User: A loop tyrosine, ringed by binder side chains, stands out at this site on the mitochondrial Cx9C motif-containing protein 4 from leotiomyceta.

Target: MGEMEKDLQTDPPCHPRACAIQNCIQRNNYNEEKCRKEVDALYECCNAFYEKQGVNASTVSCPKYSLLKLKMQQRAKGIS

Starting minibinder: NSLLSDGEKRALIKIIVRGMREAADEVEGFDRGLLRFLANELQRAEKAGDFERAKRAIRAAYRMFPEETPEELKRRIREYIAQ

Backbone model:
Amino acid sequence: MGEMEKDLQTDPPCHPRACAIQNCIQRNNYNEEKCRKEVDALYECCNAFYEKQGVNASTVSCPKYSLLKLKMQQRAKGIS
Amino acid sequence: NSLLSDGEKRALIKIIVRGMREAADEVEGFDRGLLRFLANELQRAEKAGDFERAKRAIRAAYRMFPEETPEELKRRIREYIAQ
């Protein structure tokens, strides 16, 4: 089973990746730029969640779909 | 040679913590949880008198949640970061 498929099946979906961001931020003295991979990993999981469940679904681990798209677009441009 | 005294920094941090919690109340999911997490970390830094830790937590919130924070909160954040 792939890492993504495991994280989609947690309760709530994508929860381990959300937790990883908080831990990374605290571990790195709030320098969130050192946690870009953890943030990207969450957004990847959240995108897969919406692909499977529909854009009107929700999980406490993920931003709403419209905000997810905006944040992923911003990250592709190197803004965040 | 700080622009704000320690007492003034504490007061501004308390305003920012309240604003971050209010912003979190208006959002759902990951954003709510992480904003609350950062507000709690900021409050801990204020109680410890660790103003550099507070600055780092505030900067993280500002950078991670530009869409989620109202302009008035952003103004207060920028005021603190200038210290």

How do they meet?

Model: Binder helices 2 and 3 surround that tyrosine, Y30, and cover the target's I25. All structures and effects here are computed predictions, not measurements. Each step is compared with the reference, the best design so far.

User: What does R76H do in binder helix 4?

Model: R76 makes no lasting target contact, and predicted affinity holds steady. Histidine also stays off the interface.

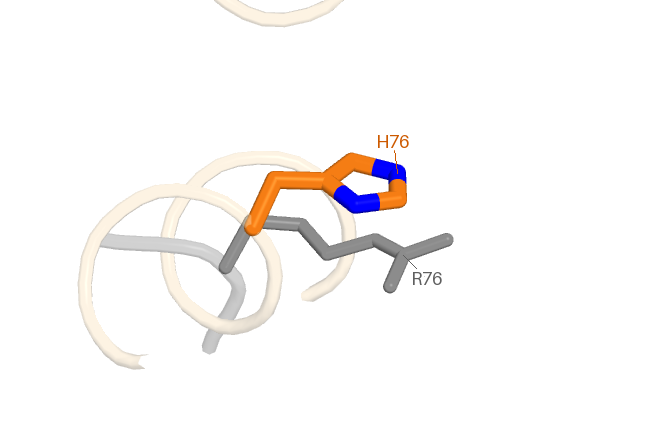
R76H, with the old side chain gray and the new orange; target residues, otherwise blue, are too distant to appear. The close-ups each come from a single predicted structure, whose polar contacts are dashed; only those that persist from model to model count as bonds in the text.

User: And F30N, in helix 2?

Model: Binder F30 rests against target I21, L42 and C62. Predicted affinity is essentially unchanged. Asparagine touches target L42 and S61 and keeps the backbone hydrogen bond to V60, which may matter more than the ring.

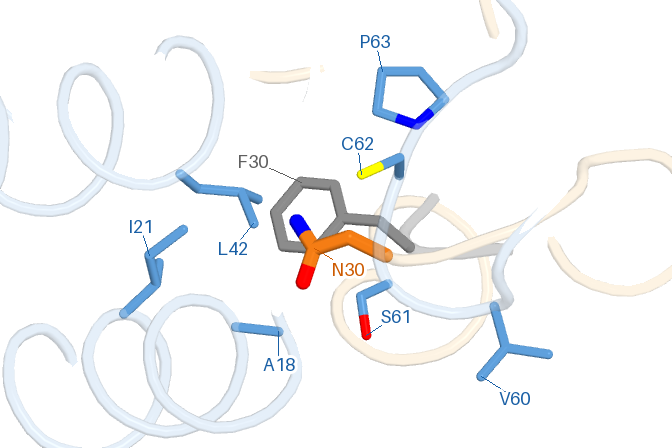
F30N among target I21, L42, V60, S61 and C62.

User: R56I, in helix 3?

Model: R56 touches target N29 and Y30, hydrogen-bonding to the N29 backbone. The change is expected to reduce affinity. No reliable pose emerges; perhaps a branched hydrocarbon suits this polar spot poorly.

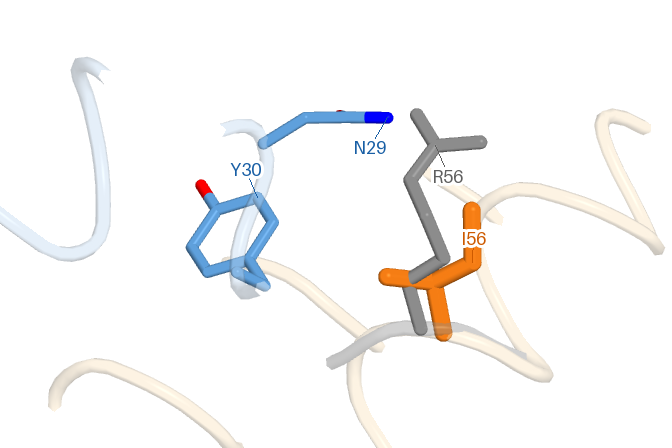
R56I beside target N29 and Y30.

User: What about A60L, one turn along?

Model: A60 sits against target Y30. Predicted affinity stays about level. Leucine also reaches target I25 and E32, but binder L34 and M64 lose I25, so gains and losses may cancel.

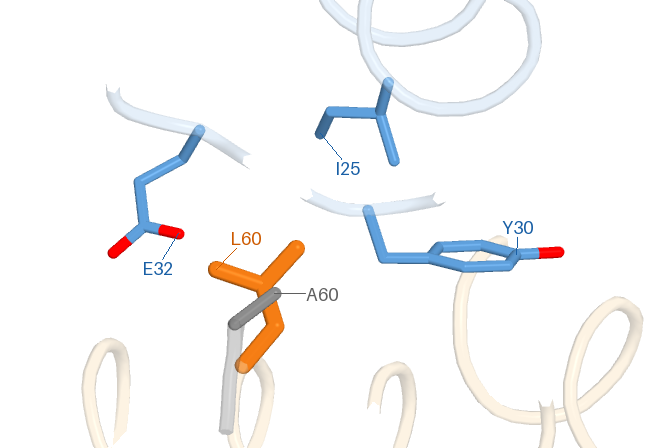
A60L with target I25, Y30 and E32.

User: And A60E?

Model: With glutamate replacing the alanine on target Y30, predicted affinity decreases sharply. The pose is uncertain, but a negative charge near target E32 is plausibly repelled.

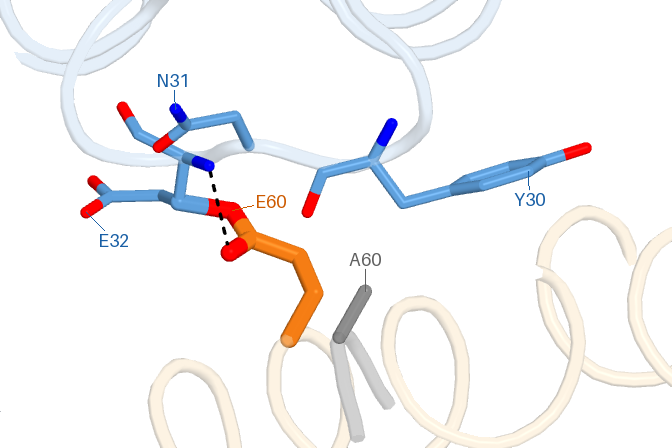
A60E near target Y30, N31 and E32.

User: A11R, in helix 1?

Model: A11 has no steady target partner, and the change is expected to leave affinity much the same. Arginine finds no partner either.

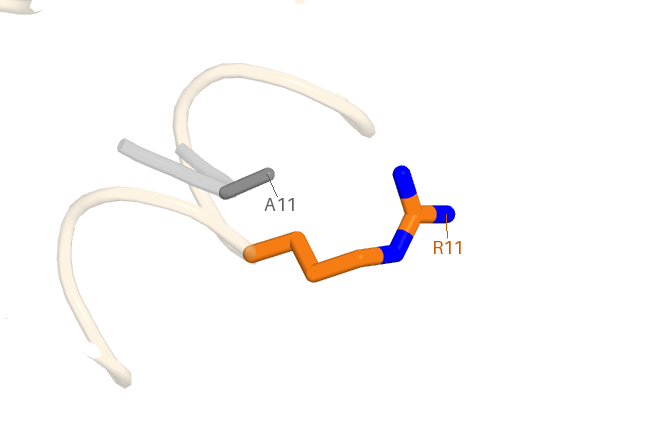
A11R, with no target residue near enough to show.

User: How does A60K fare?

Model: Swapping the methyl against target Y30 for lysine's long chain is expected to reduce affinity greatly. No dependable pose results. Since both charges fare badly, burying one here is probably costly.

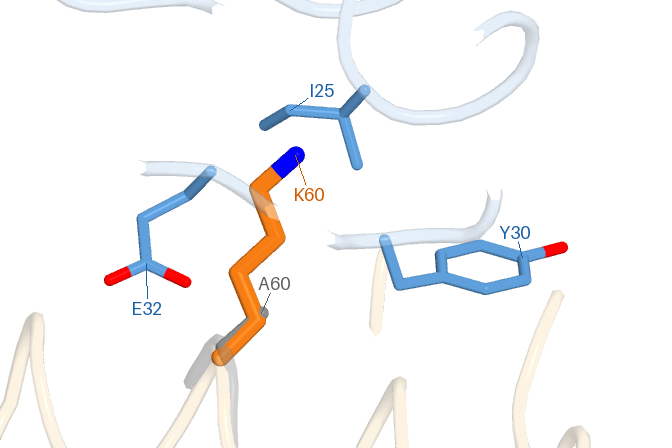
A60K laid onto the reference's pose, near target I25, Y30 and E32.

User: L34R, in helix 2?

Model: L34 covers target I25. Predicted affinity decreases steeply. The binder's placement becomes doubtful, likely because charged arginine is a poor partner for a hydrophobic patch.

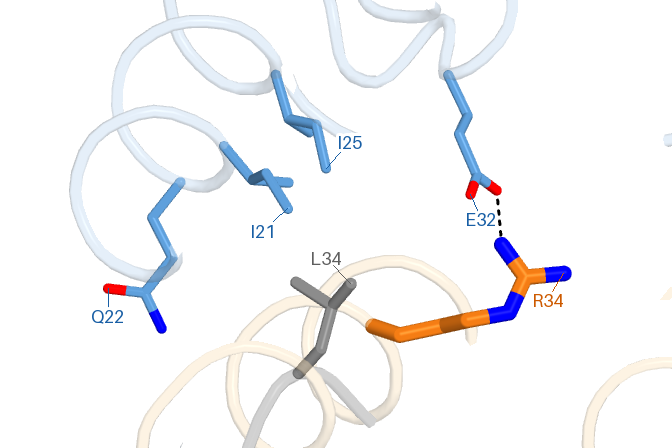
L34R with target I21, Q22, I25 and E32.

User: A57I, in helix 3?

Model: A57 touches target Y30. Predicted affinity increases, so A57I enters the reference. Isoleucine meets the same ring, probably filling the space better, although binder R53 loses its hydrogen bond to that tyrosine.

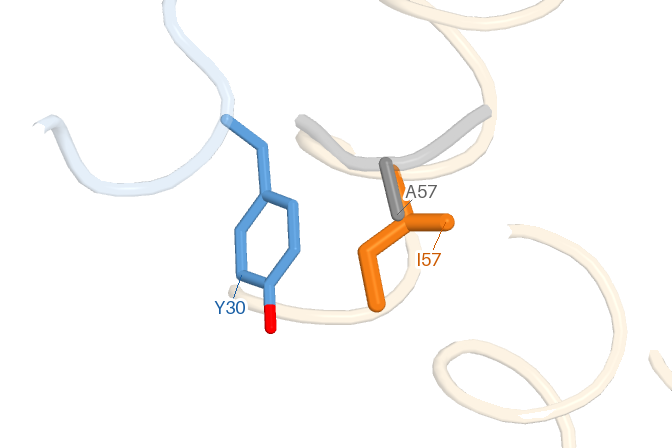
A57I beside target Y30.

User: What does A60W do?

Model: A60 still lies against target Y30, and predicted affinity decreases heavily. Tryptophan spreads onto target I25, N31, E32 and C35, but binder R63 loses a salt bridge to target E33, and binder M64 leaves I25. The bulk seems to disturb its neighbours.

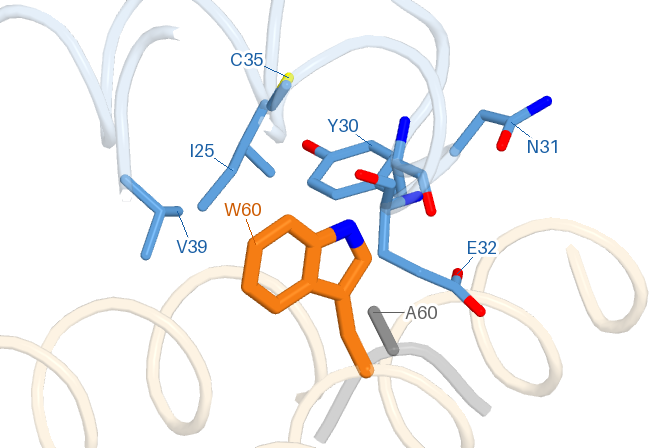
A60W among target I25, Y30, N31, E32 and C35.

User: F37Q, in helix 2?

Model: F37 lies across target Q22 and Q26. This change is expected to reduce affinity. Glutamine only grazes them, suggesting that the ring's broad face matters.

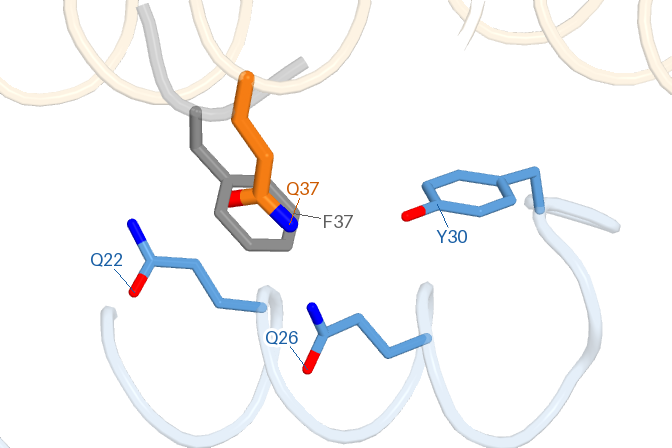
F37Q with target Q22, Q26 and Y30.

User: And R56N?

Model: R56 hydrogen-bonds to the backbone of target N29. The change is expected to enhance affinity and is carried forward. Asparagine settles against target Y30, while binder E28 gains a salt bridge to target K64. A compact polar residue may suit the tyrosine's edge better than arginine or isoleucine.

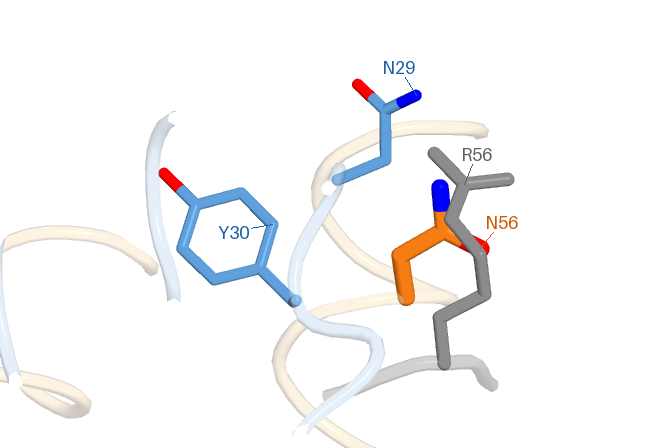
R56N beside target N29 and Y30.

User: I57F, next door?

Model: I57 presses on target Y30. Predicted affinity decreases drastically, with no trustworthy pose. A space that accepts isoleucine may be too tight for a rigid ring.

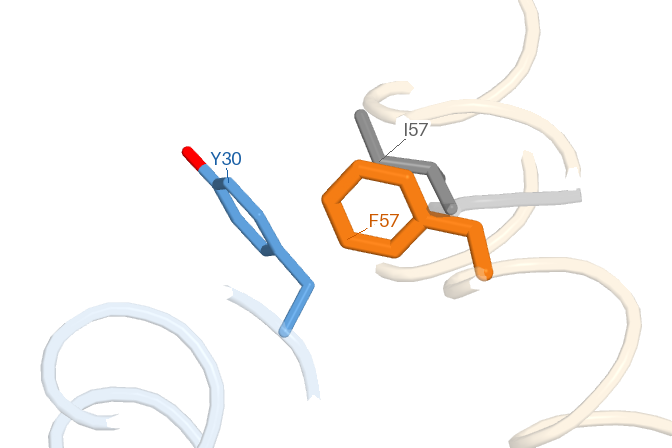
I57F beside target Y30.

User: G29S, in the loop before helix 2?

Model: G29 only brushes target T59, V60 and C62. Predicted affinity decreases, even though serine contacts V60 and hydrogen-bonds to the C62 backbone. These contacts don't explain the result; the loop may need glycine's flexibility.

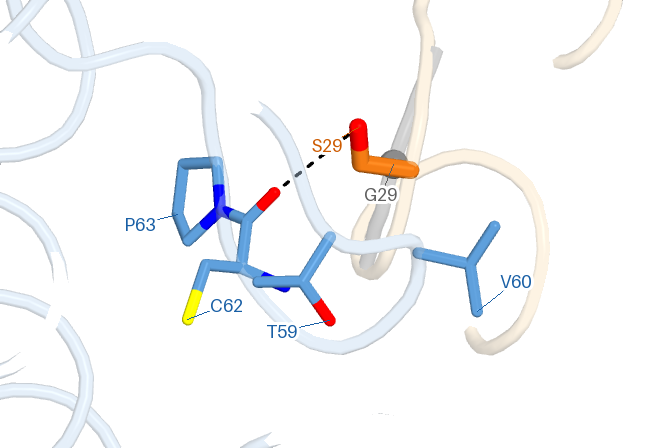
G29S near target T59, V60, C62 and P63.

User: What about F37E?

Model: Replacing the ring over target Q22 and Q26 with glutamate is expected to reduce affinity severely. Glutamate hydrogen-bonds to both and to target Y30, but the pose shifts, bringing binder R63 near the like-charged target R36. Polar bonds apparently cannot replace the ring's packing.

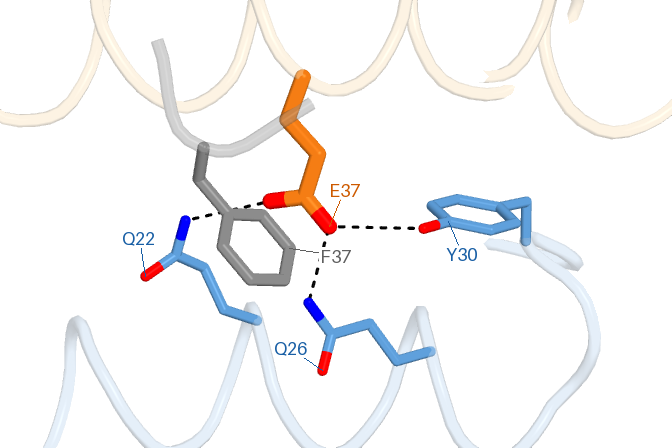
F37E with target Q22, Q26 and Y30.

User: M64N, in helix 3?

Model: M64 spans target I25 and E32. Predicted affinity decreases sharply. Asparagine hydrogen-bonds to E32 but no longer reaches I25, probably leaving that hydrophobic surface poorly covered.

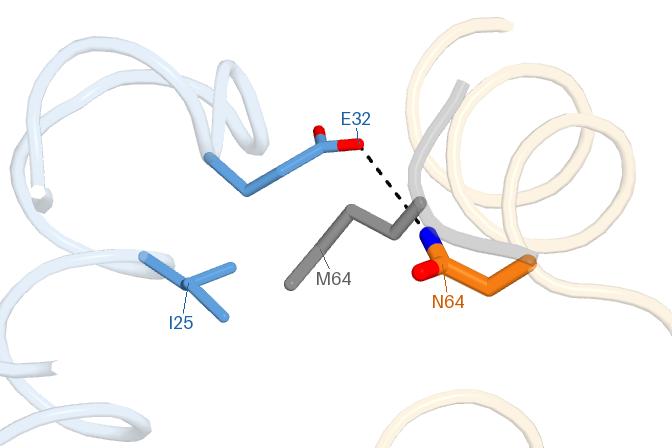
M64N with target I25 and E32.

User: How does F30W compare?

Model: Binder F30 nestles among target A18, I21, L42, S61 and C62. Tryptophan is expected to reduce affinity. It keeps the backbone hydrogen bonds but trades target A18 for P63, and binder E28 loses its salt bridge. The larger ring may fit less well.

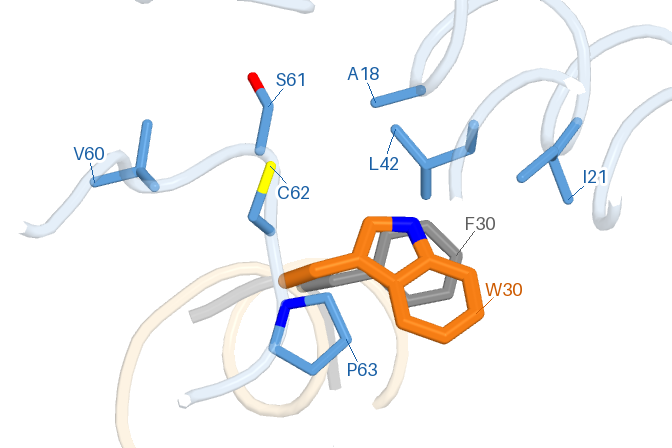
F30W among target A18, I21, L42, C62 and P63.

User: And D31P, early in helix 2?

Model: D31 makes only glancing contact with target L67. Predicted affinity increases, and D31P joins the reference. Proline rests on target P63, and binder L38 reaches target Y30. Proline often suits a helix's first turn, so it may steady this segment while adding nonpolar contact.

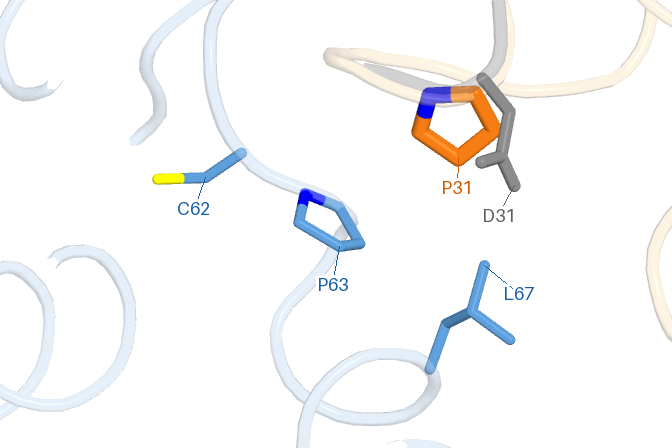
D31P near target C62, P63 and L67.

User: Which design comes out best?

Model: The one carrying D31P/R56N/A57I, whose predicted affinity is far above that of the start.

Its sequence: NSLLSDGEKRALIKIIVRGMREAADEVEGFPRGLLRFLANELQRAEKAGDFERAKNIIRAAYRMFPEETPEELKRRIREYIAQ

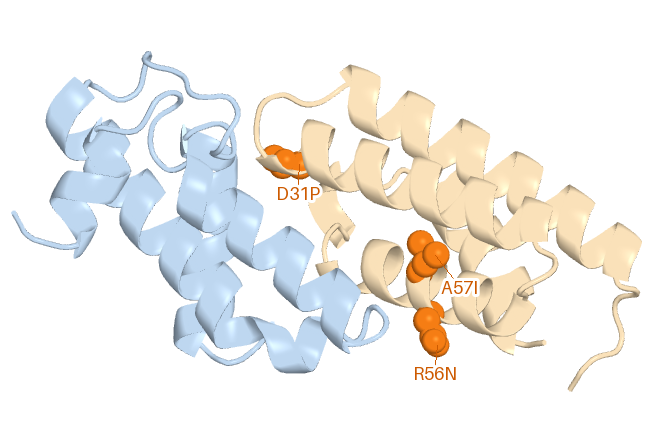
The whole final complex, target pale blue and binder pale orange, with side chains that differ from the start as orange spheres.

User: What does this target want from a binder?

Model: The predictions favor a closely fitted collar around target Y30. On the binder, that means isoleucine at 57, compact polar asparagine at 56, and alanine at 60, where leucine is tolerated. Binder L38, E41 and R53 complete the collar, though no step tests them.

They also favor hydrophobic L34 and M64 over target I25, and aromatic F37 across target Q22 and Q26. Along the target loop from V60 to P63, the preferred binder has glycine at 29, proline at 31, and backbone hydrogen bonding from 30, where phenylalanine and asparagine fare similarly.

The changes to avoid are charge at binder 34 or 60, polar replacements at 37 or 64, isoleucine at 56, and oversized rings at 30, 57 or 60. Here, an added hydrogen bond is not expected to make up for lost nonpolar packing.